Designing a minibinder against a VapC family toxin

The target was a type II toxin-antitoxin system VapC family toxin from Chloroflexota.

Target sequence: MSSVTNPRGRLLLDASCLLNLYATGRMQDIAASTGYQFEVADYVLQYETLYVLQTNSEGAEDERIPVDLDSLIEEGLLYVVELEGEDVLSSFVQLASLVDDGEAVTGALALHRDCSVAIDDRKARRVLGEVMPDVAHVSTLELMRLWAQEASVPVRELREALMAMQIGASYVPGRRDPLYDWWTSAVSKSS

Starting binder sequence: MSKEEKAIVWAEKVVAQLKKQKIEEIHDVIVHGHNHNHHMTPAEAVASNLSQIATMSSLLEQHIAIRPEKEKKRLKREKKEGRN

Here is the predicted structure of the unmutated complex.
Amino acid sequence: MSSVTNPRGRLLLDASCLLNLYATGRMQDIAASTGYQFEVADYVLQYETLYVLQTNSEGAEDERIPVDLDSLIEEGLLYVVELEGEDVLSSFVQLASLVDDGEAVTGALALHRDCSVAIDDRKARRVLGEVMPDVAHVSTLELMRLWAQEASVPVRELREALMAMQIGASYVPGRRDPLYDWWTSAVSKSS
Amino acid sequence: MSKEEKAIVWAEKVVAQLKKQKIEEIHDVIVHGHNHNHHMTPAEAVASNLSQIATMSSLLEQHIAIRPEKEKKRLKREKKEGRN
Repeated sequence: MSSVTNPRGRLLLDASCLLNLYATGRMQDIAASTGYQFEVADYVLQYETLYVLQTNSEGAEDERIPVDLDSLIEEGLLYVVELEGEDVLSSFVQLASLVDDGEAVTGALALHRDCSVAIDDRKARRVLGEVMPDVAHVSTLELMRLWAQEASVPVRELREALMAMQIGASYVPGRRDPLYDWWTSAVSKSS
Repeated sequence: MSKEEKAIVWAEKVVAQLKKQKIEEIHDVIVHGHNHNHHMTPAEAVASNLSQIATMSSLLEQHIAIRPEKEKKRLKREKKEGRN
């Protein structure tokens, strides 16, 4: 549902997209500026293990840092959605035979709500796009570009956020991503 | 607890919560005369809620039934990606 505060409506983030945005170090700014109300299924918070990778200070392996979303939830920048209703449960069971459970719960909620989904997995986007063609999809890179535009993010800060996402979430867009050239340009720019 | 066991526990919790909601709606109709669906008679509303409870049980059974195949696919993917 669109509102004055969130004119683009509600956006359900799957685990990987949530991790990507968190790894940028800028998730509060992104959540505040894109015009979406960021949402996440309770299943993702309860049953997905979420961590970012951090290059340590000296000669050791990358460290796994648990994702902490409590401040975003407390500030009203991220909302938790529980599965309610027989029709949502029915959709979840059907979708879980086709995609991963986290993607299935996210898709099932979106099918019975007025909201978009953020799912980056190419196979999941294809399958969910066929099953629920009226549900809009938003990618990690679309959100990053939207943040950069809406908050007038300096070139150097955008590059740093994208590099942090690559390091912390192991994010590299597929060559077929419509924003692959945008991403390549953004990570290569000097300031 | 394994990822598949967690998925079953989660679905059991969700189904139990939804069934409780339907039982409370039946109770409201029978005990308090509150029919939440103005397009149905009280008897039809009770029958609809009971039918939905039965459907939720069937959906839980279907969810449990897919778990072995999903576990097999997940383990196959993990081996292909070189994970131990």

Every structure and outcome described here came from prediction, and no affinity was measured.

Mutant 1. With p.Lys70His, binding to the target was predicted to be poorer. In the starting design, which served as the first reference, Lys70 on binder helix 2 had hydrogen-bonded to the backbone of target Ala96 and Val99 and formed a salt bridge with Asp101. The mutant could not be placed reliably. Histidine, shorter and mostly neutral, probably could not stand in for the lysine's far-reaching amine.

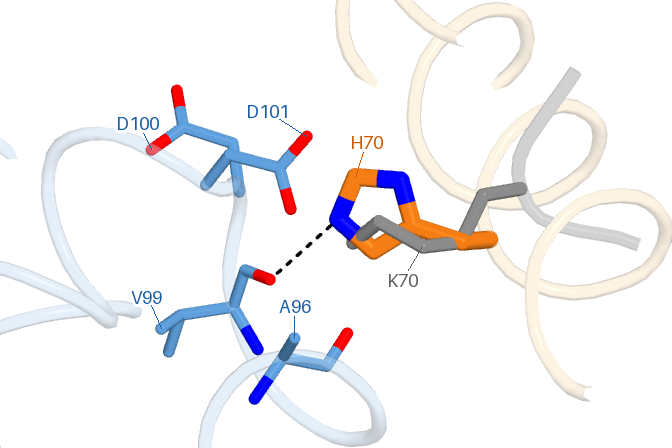
The p.Lys70His edit beside target Ala96, Val99, Asp100 and Asp101, with the old side chain gray, the new one orange and target residues blue. Dashes in these pictures mark polar contacts in a single prediction; the text counts only contacts that most of the models share.

Mutant 2. Predicted binding after p.Gln52Val deteriorated. Gln52, also on binder helix 2, had rested against target Glu86, and with valine the model settled on no dependable arrangement. A branched hydrocarbon offers a carboxylate no hydrogen bond, so the loss of polarity was a plausible cause.

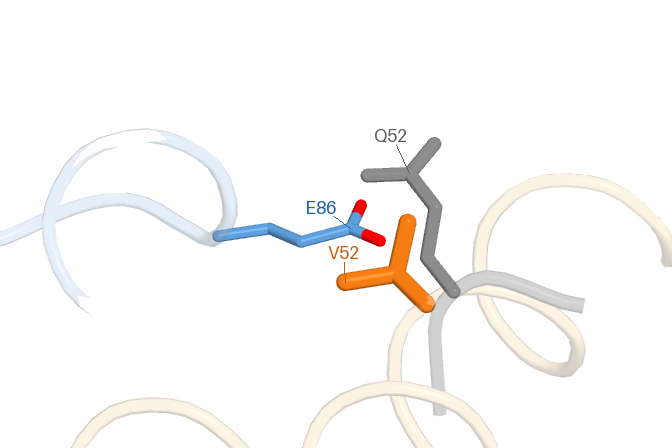
The p.Gln52Val edit beside target Glu86.

Mutant 3. The p.Lys70Asn mutant was expected to lose a great deal of affinity, and its position on the target was uncertain. Asparagine can donate hydrogen bonds, but it is short and uncharged. Taken with the histidine result, this suggested that engaging both the target's Ala96 and Val99 backbone and its Asp101 carboxylate required lysine's length, its charge, or both.

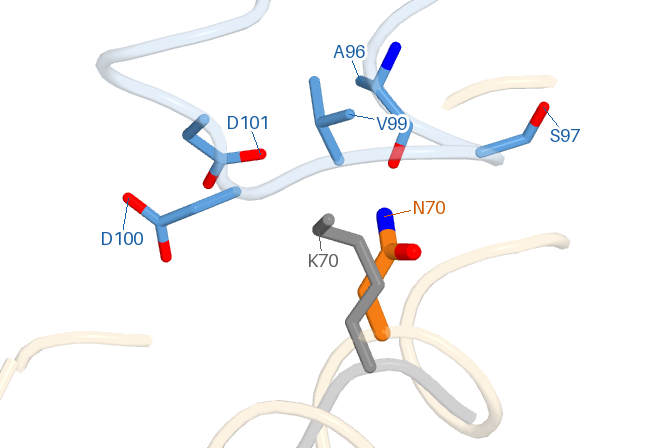
The p.Lys70Asn edit, overlaid on the reference's pose, near target Ala96, Ser97, Val99, Asp100 and Asp101.

Mutant 4. Carrying p.Gln52Ser, the binder was improved in predicted binding relative to the reference. Where glutamine had merely leaned on target Glu86, serine made a hydrogen bond to it. A small hydroxyl group seemed to suit this acid better than either the long amide or the nonpolar valine. This mutant became the reference.

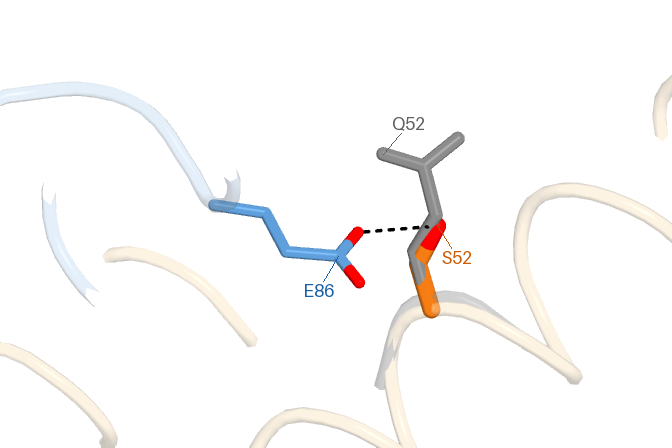
The p.Gln52Ser edit beside target Glu86.

Mutant 5. When p.Gln17Lys was added, binding was predicted to be better. Gln17, on binder helix 1, had made no consistent contact. Lysine reached an acidic target loop, forming salt bridges with Glu82 and Glu84 and a hydrogen bond to the Leu83 backbone, while binder Gln21 gained a hydrogen bond to Glu84. Matching the loop's charge probably accounted for the gain. The edit joined Ser52 in the new reference.

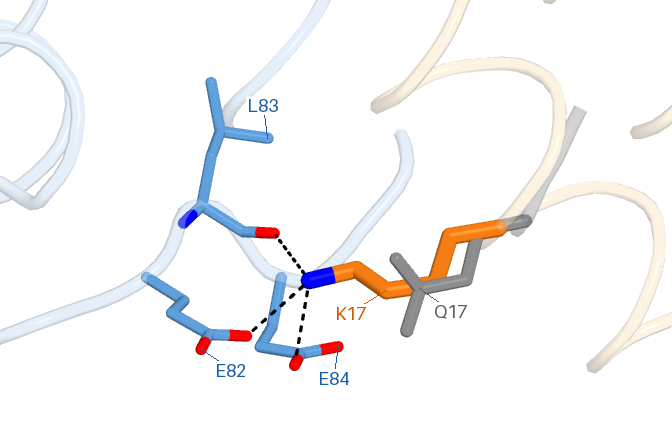
The p.Gln17Lys edit beside target Glu82, Leu83 and Glu84.

Mutant 6. Modelled binding after p.Met56Ile remained comparable. In the reference, Met56 on binder helix 2 lay against target Glu86 and Leu89. The shorter, branched isoleucine kept only Glu86, and the hydrogen bond from binder Gln21 to target Glu84 also disappeared. Neither loss appeared costly, but with nothing gained, methionine stayed.

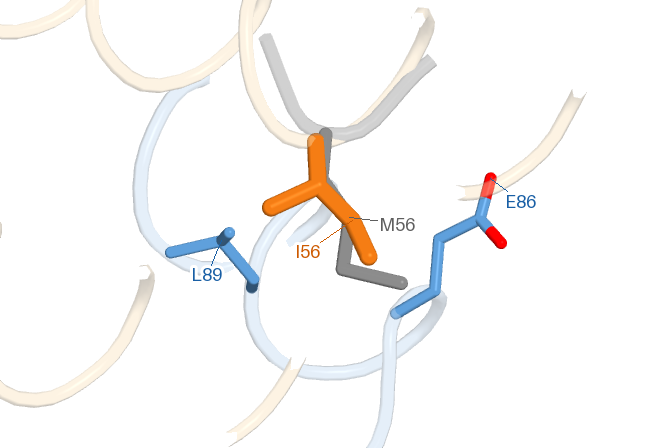
The p.Met56Ile edit beside target Glu86 and Leu89.

Mutant 7. The p.Gln21Val mutant was predicted to lose affinity sharply, and no trustworthy complex emerged. Valine could not reproduce the hydrogen bond from Gln21, on binder helix 1, to target Glu84. Yet mutant 6 had lost that bond harmlessly, so it was unlikely to be the whole explanation. A nonpolar group beside the acidic loop, or valine's weaker preference for helices, may have contributed.

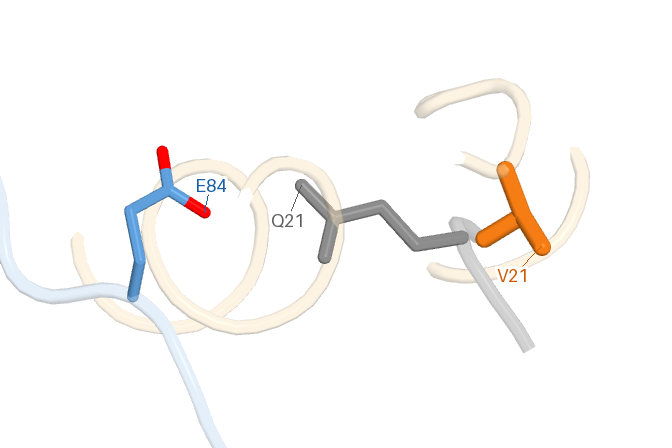
The p.Gln21Val edit, overlaid on the reference's pose, near target Glu84.

Mutant 8. Carrying p.Lys17Ala, the binder was severely impaired in predicted binding and could not be docked with any certainty. Alanine had no means of keeping the salt bridges to target Glu82 and Glu84 or the bond to the Leu83 backbone. This supported the value of lysine here, although the lost contacts did not fully explain so large a fall, since the original glutamine had managed without them.

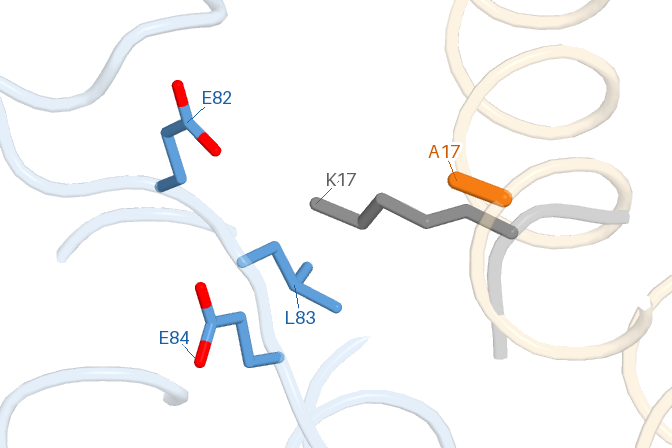
The p.Lys17Ala edit beside target Glu82, Leu83 and Glu84.

Mutant 9. With p.Lys6Leu, binding was predicted to be comparable. Lys6 on binder helix 1 had lain against target Tyr47, and leucine did the same, suggesting that the aromatic ring needed only a stretch of hydrocarbon. A salt bridge between binder Lys3 and target Asp100 dropped out at no evident cost. The edit was not kept.

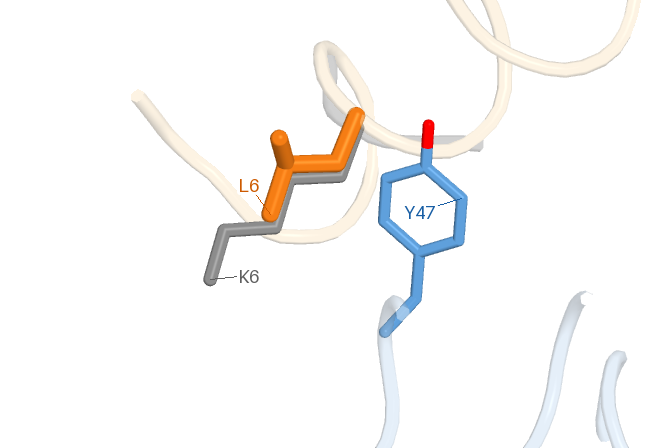
The p.Lys6Leu edit beside target Tyr47.

Mutant 10. Computed binding after p.Leu59Val deteriorated. On binder helix 2, valine touched the same target residues as leucine: Leu89, Ser90 and Val93. Around it, binder His63 gained contact with Val93 and binder Glu4 no longer sat near the like-charged Asp101, but Met56 lost target Leu89 and Gln21 lost its bond to Glu84. Mutant 6 had tolerated those same losses, so the likelier cause was that valine filled this largely hydrophobic patch less snugly.

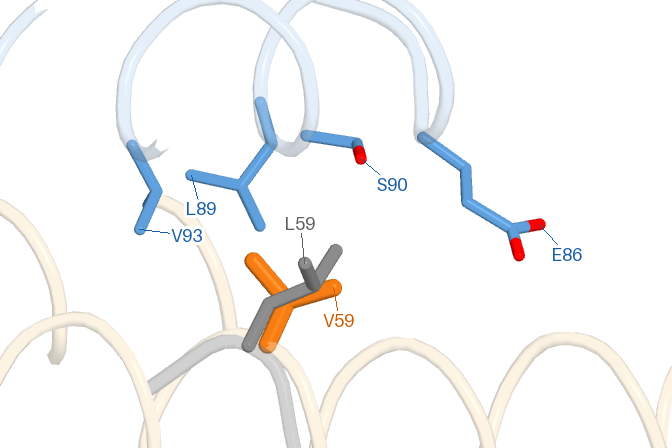
The p.Leu59Val edit beside target Glu86, Leu89, Ser90 and Val93.

Mutant 11. The p.His63Phe mutant was expected to gain affinity. His63 on binder helix 2 had touched only target Phe92, whereas phenylalanine spread across Phe92, Val93 and Ala96. A larger, nonpolar ring was probably the better match for this greasy face of the target helix. Elsewhere, target Asp100 exchanged its salt bridge with binder Lys3 for one with Arg77, and binder Glu4 was no longer close to target Asp101. This mutant became the reference.

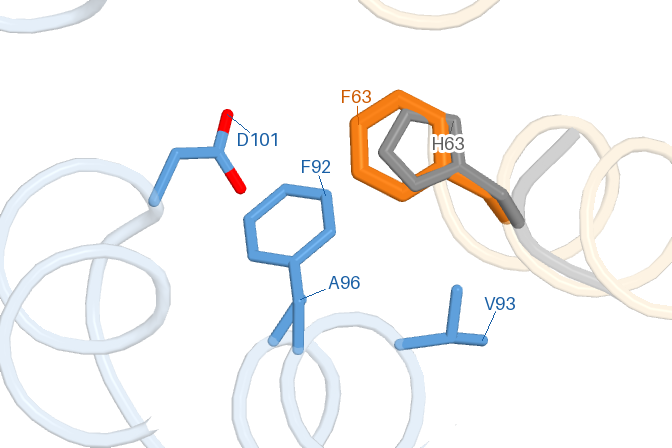
The p.His63Phe edit beside target Phe92, Val93, Ala96 and Asp101.

Mutant 12. Carrying p.Pro68Lys, the binder was impaired in predicted binding. Neither residue at this helix 2 position touched the target consistently. However, binder Ile66 and Lys70 stopped resting against target Ala96, and Lys17 lost its bond to the Leu83 backbone, while Met56 picked up Glu86. Proline may have shaped the helix in a way that presented its neighbours well, though the contacts could not establish that.

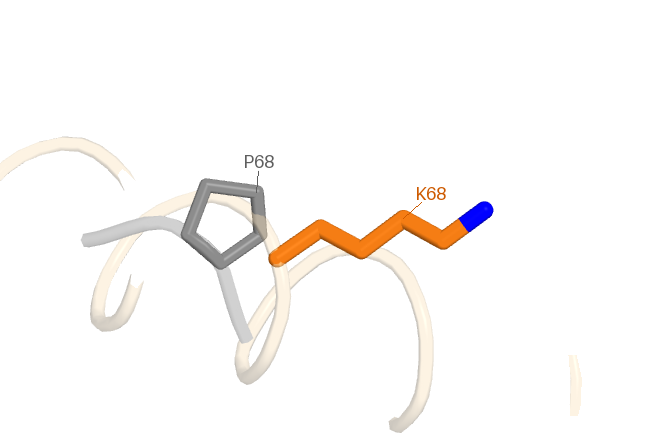
The p.Pro68Lys edit, with no target residue near enough to be drawn.

Mutant 13. When p.Glu44Gln was made, binding was predicted to be much the same. Neither side chain at this position on binder helix 2 engaged the target, and the other contacts were unaltered. Removing a negative charge away from the interface apparently mattered little, and the reference stood.

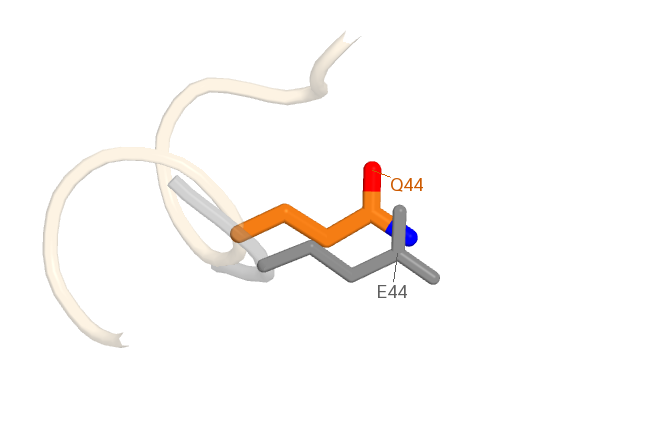
The p.Glu44Gln edit, with no target residue close enough to appear.

Mutant 14. Predicted binding after p.Arg67Asp deteriorated greatly. Arg67 on binder helix 2 had formed a salt bridge with target Asp101, and aspartate put a like charge there instead, most likely causing repulsion. Binder Arg77 also lost target Asp100, and Lys17 lost the Leu83 backbone. New contacts from binder Ala7 to target Tyr43 and Asp101, and from Phe63 to Asp101, did not compensate.

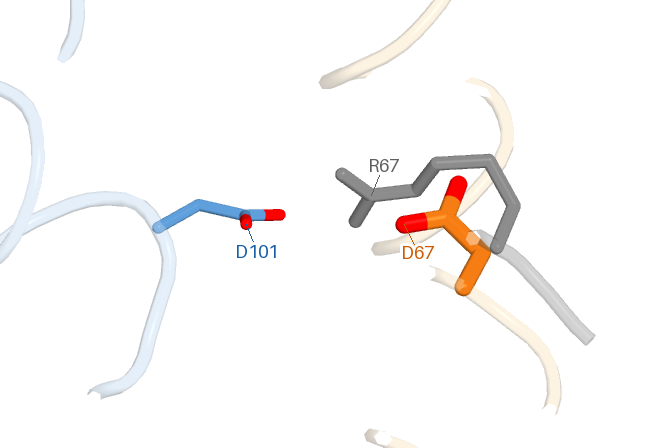
The p.Arg67Asp edit beside target Asp101.

Mutant 15. The p.Arg67Trp mutant was expected to lose much of the reference's affinity. Tryptophan only grazed target Asp101, and although binder Phe63 again came against that residue, nothing replaced the salt bridge. Avoiding a like charge was evidently not enough, and the bulky ring probably left the carboxylate without a well-placed polar partner.

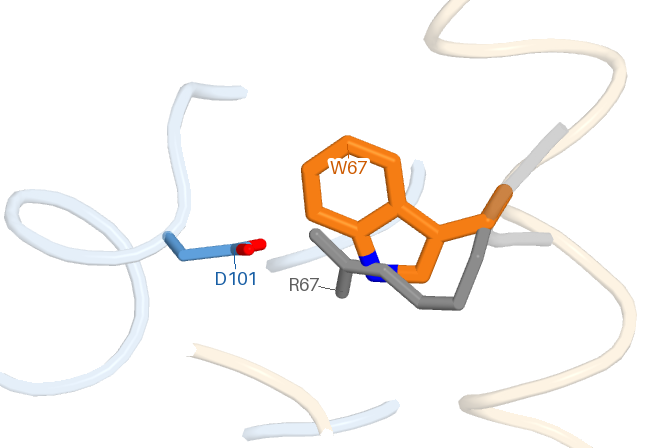
The p.Arg67Trp edit beside target Asp101.

Mutant 16. Carrying p.Glu71Lys, the binder was essentially unchanged in predicted binding. Neither residue at this helix 2 position held a contact with the target, and the only difference was that binder Met56 touched target Glu86. Positive charge seemed to bring little without an acid to pair with, so the edit was not retained.

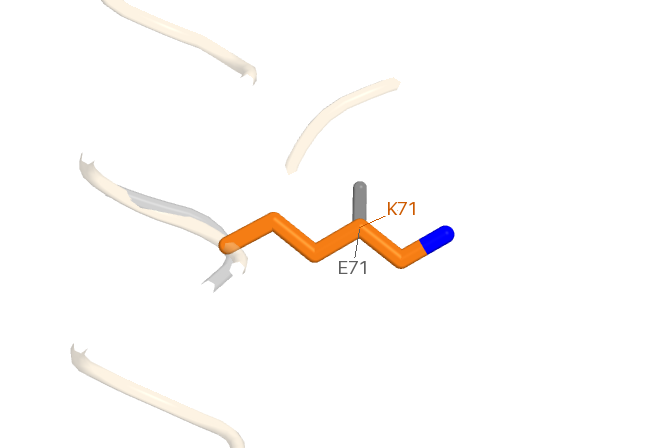
The p.Glu71Lys edit, with no target residue within drawing range.

Mutant 17. When p.Met56Ile was tried again, now with Phe63 present, binding was predicted to be comparable. Methionine had touched target Leu89, whereas isoleucine touched Glu86. Binder Val15 lost contact with Leu89, and Lys17 lost its bond to the Leu83 backbone. Position 56 thus appeared to accept either hydrophobic side chain in both backgrounds, and methionine remained.

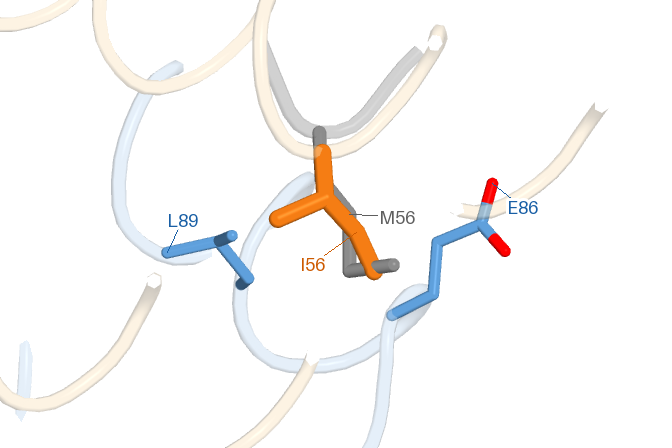
The p.Met56Ile edit in the Phe63 background, beside target Glu86 and Leu89.

Mutant 18. Modelled binding after p.Arg67Gln remained comparable. Glutamine replaced the salt bridge to target Asp101 with a hydrogen bond, and binder Phe63 gained contact with the same residue. Set against aspartate and tryptophan, this implied that position 67 needed a flexible hydrogen-bond donor able to reach Asp101, with positive charge being optional. The reference kept its arginine.

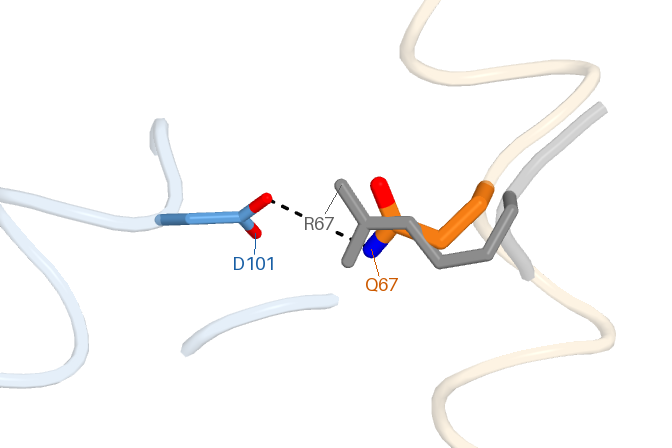
The p.Arg67Gln edit beside target Asp101.

The best design overall was mutant 11, which combined p.Gln52Ser, p.Gln17Lys and p.His63Phe. It was predicted to bind far better than the starting design, and its interface was modelled with confidence.

Final binder sequence: MSKEEKAIVWAEKVVAKLKKQKIEEIHDVIVHGHNHNHHMTPAEAVASNLSSIATMSSLLEQFIAIRPEKEKKRLKREKKEGRN

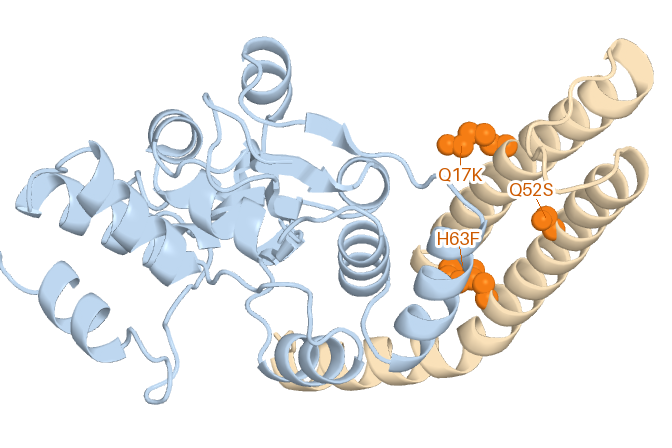
The whole final complex, with the target pale blue, the binder pale orange and the side chains that differ from the start shown as orange spheres.

Taken together, the predictions favored a hydrophobic centre with well-matched polar groups on either side. On binder helix 2, Leu59 and Phe63 covered the target helix from Leu89 to Ala96, and each did better than the smaller residue compared with it. On helix 1, Trp10 lay against target Tyr43, Tyr47, Leu83, Phe92 and Val105 and hydrogen-bonded to Asp42, with Val14, Val15 and Leu18 extending the nonpolar surface. Those helix 1 residues were never edited, so their importance rested on the modelled contacts alone.

Around that centre, the target's acids called for positive charges or hydrogen-bond donors of the right length. The predictions favored binder Lys17 and Gln21 at the Glu82 to Glu84 loop, Ser52 at Glu86, Lys70 at Asp101 and the adjoining backbone, and arginine or glutamine at position 67, also facing Asp101. Binder positions 6, 44, 56 and 71 tolerated the substitutions tried. The predictions disfavored shortening the lysines at 17 and 70, putting valine at 21, 52 or 59, placing an acid or a bulky ring at 67, and exchanging Pro68 for lysine, even though that proline made no steady contact of its own.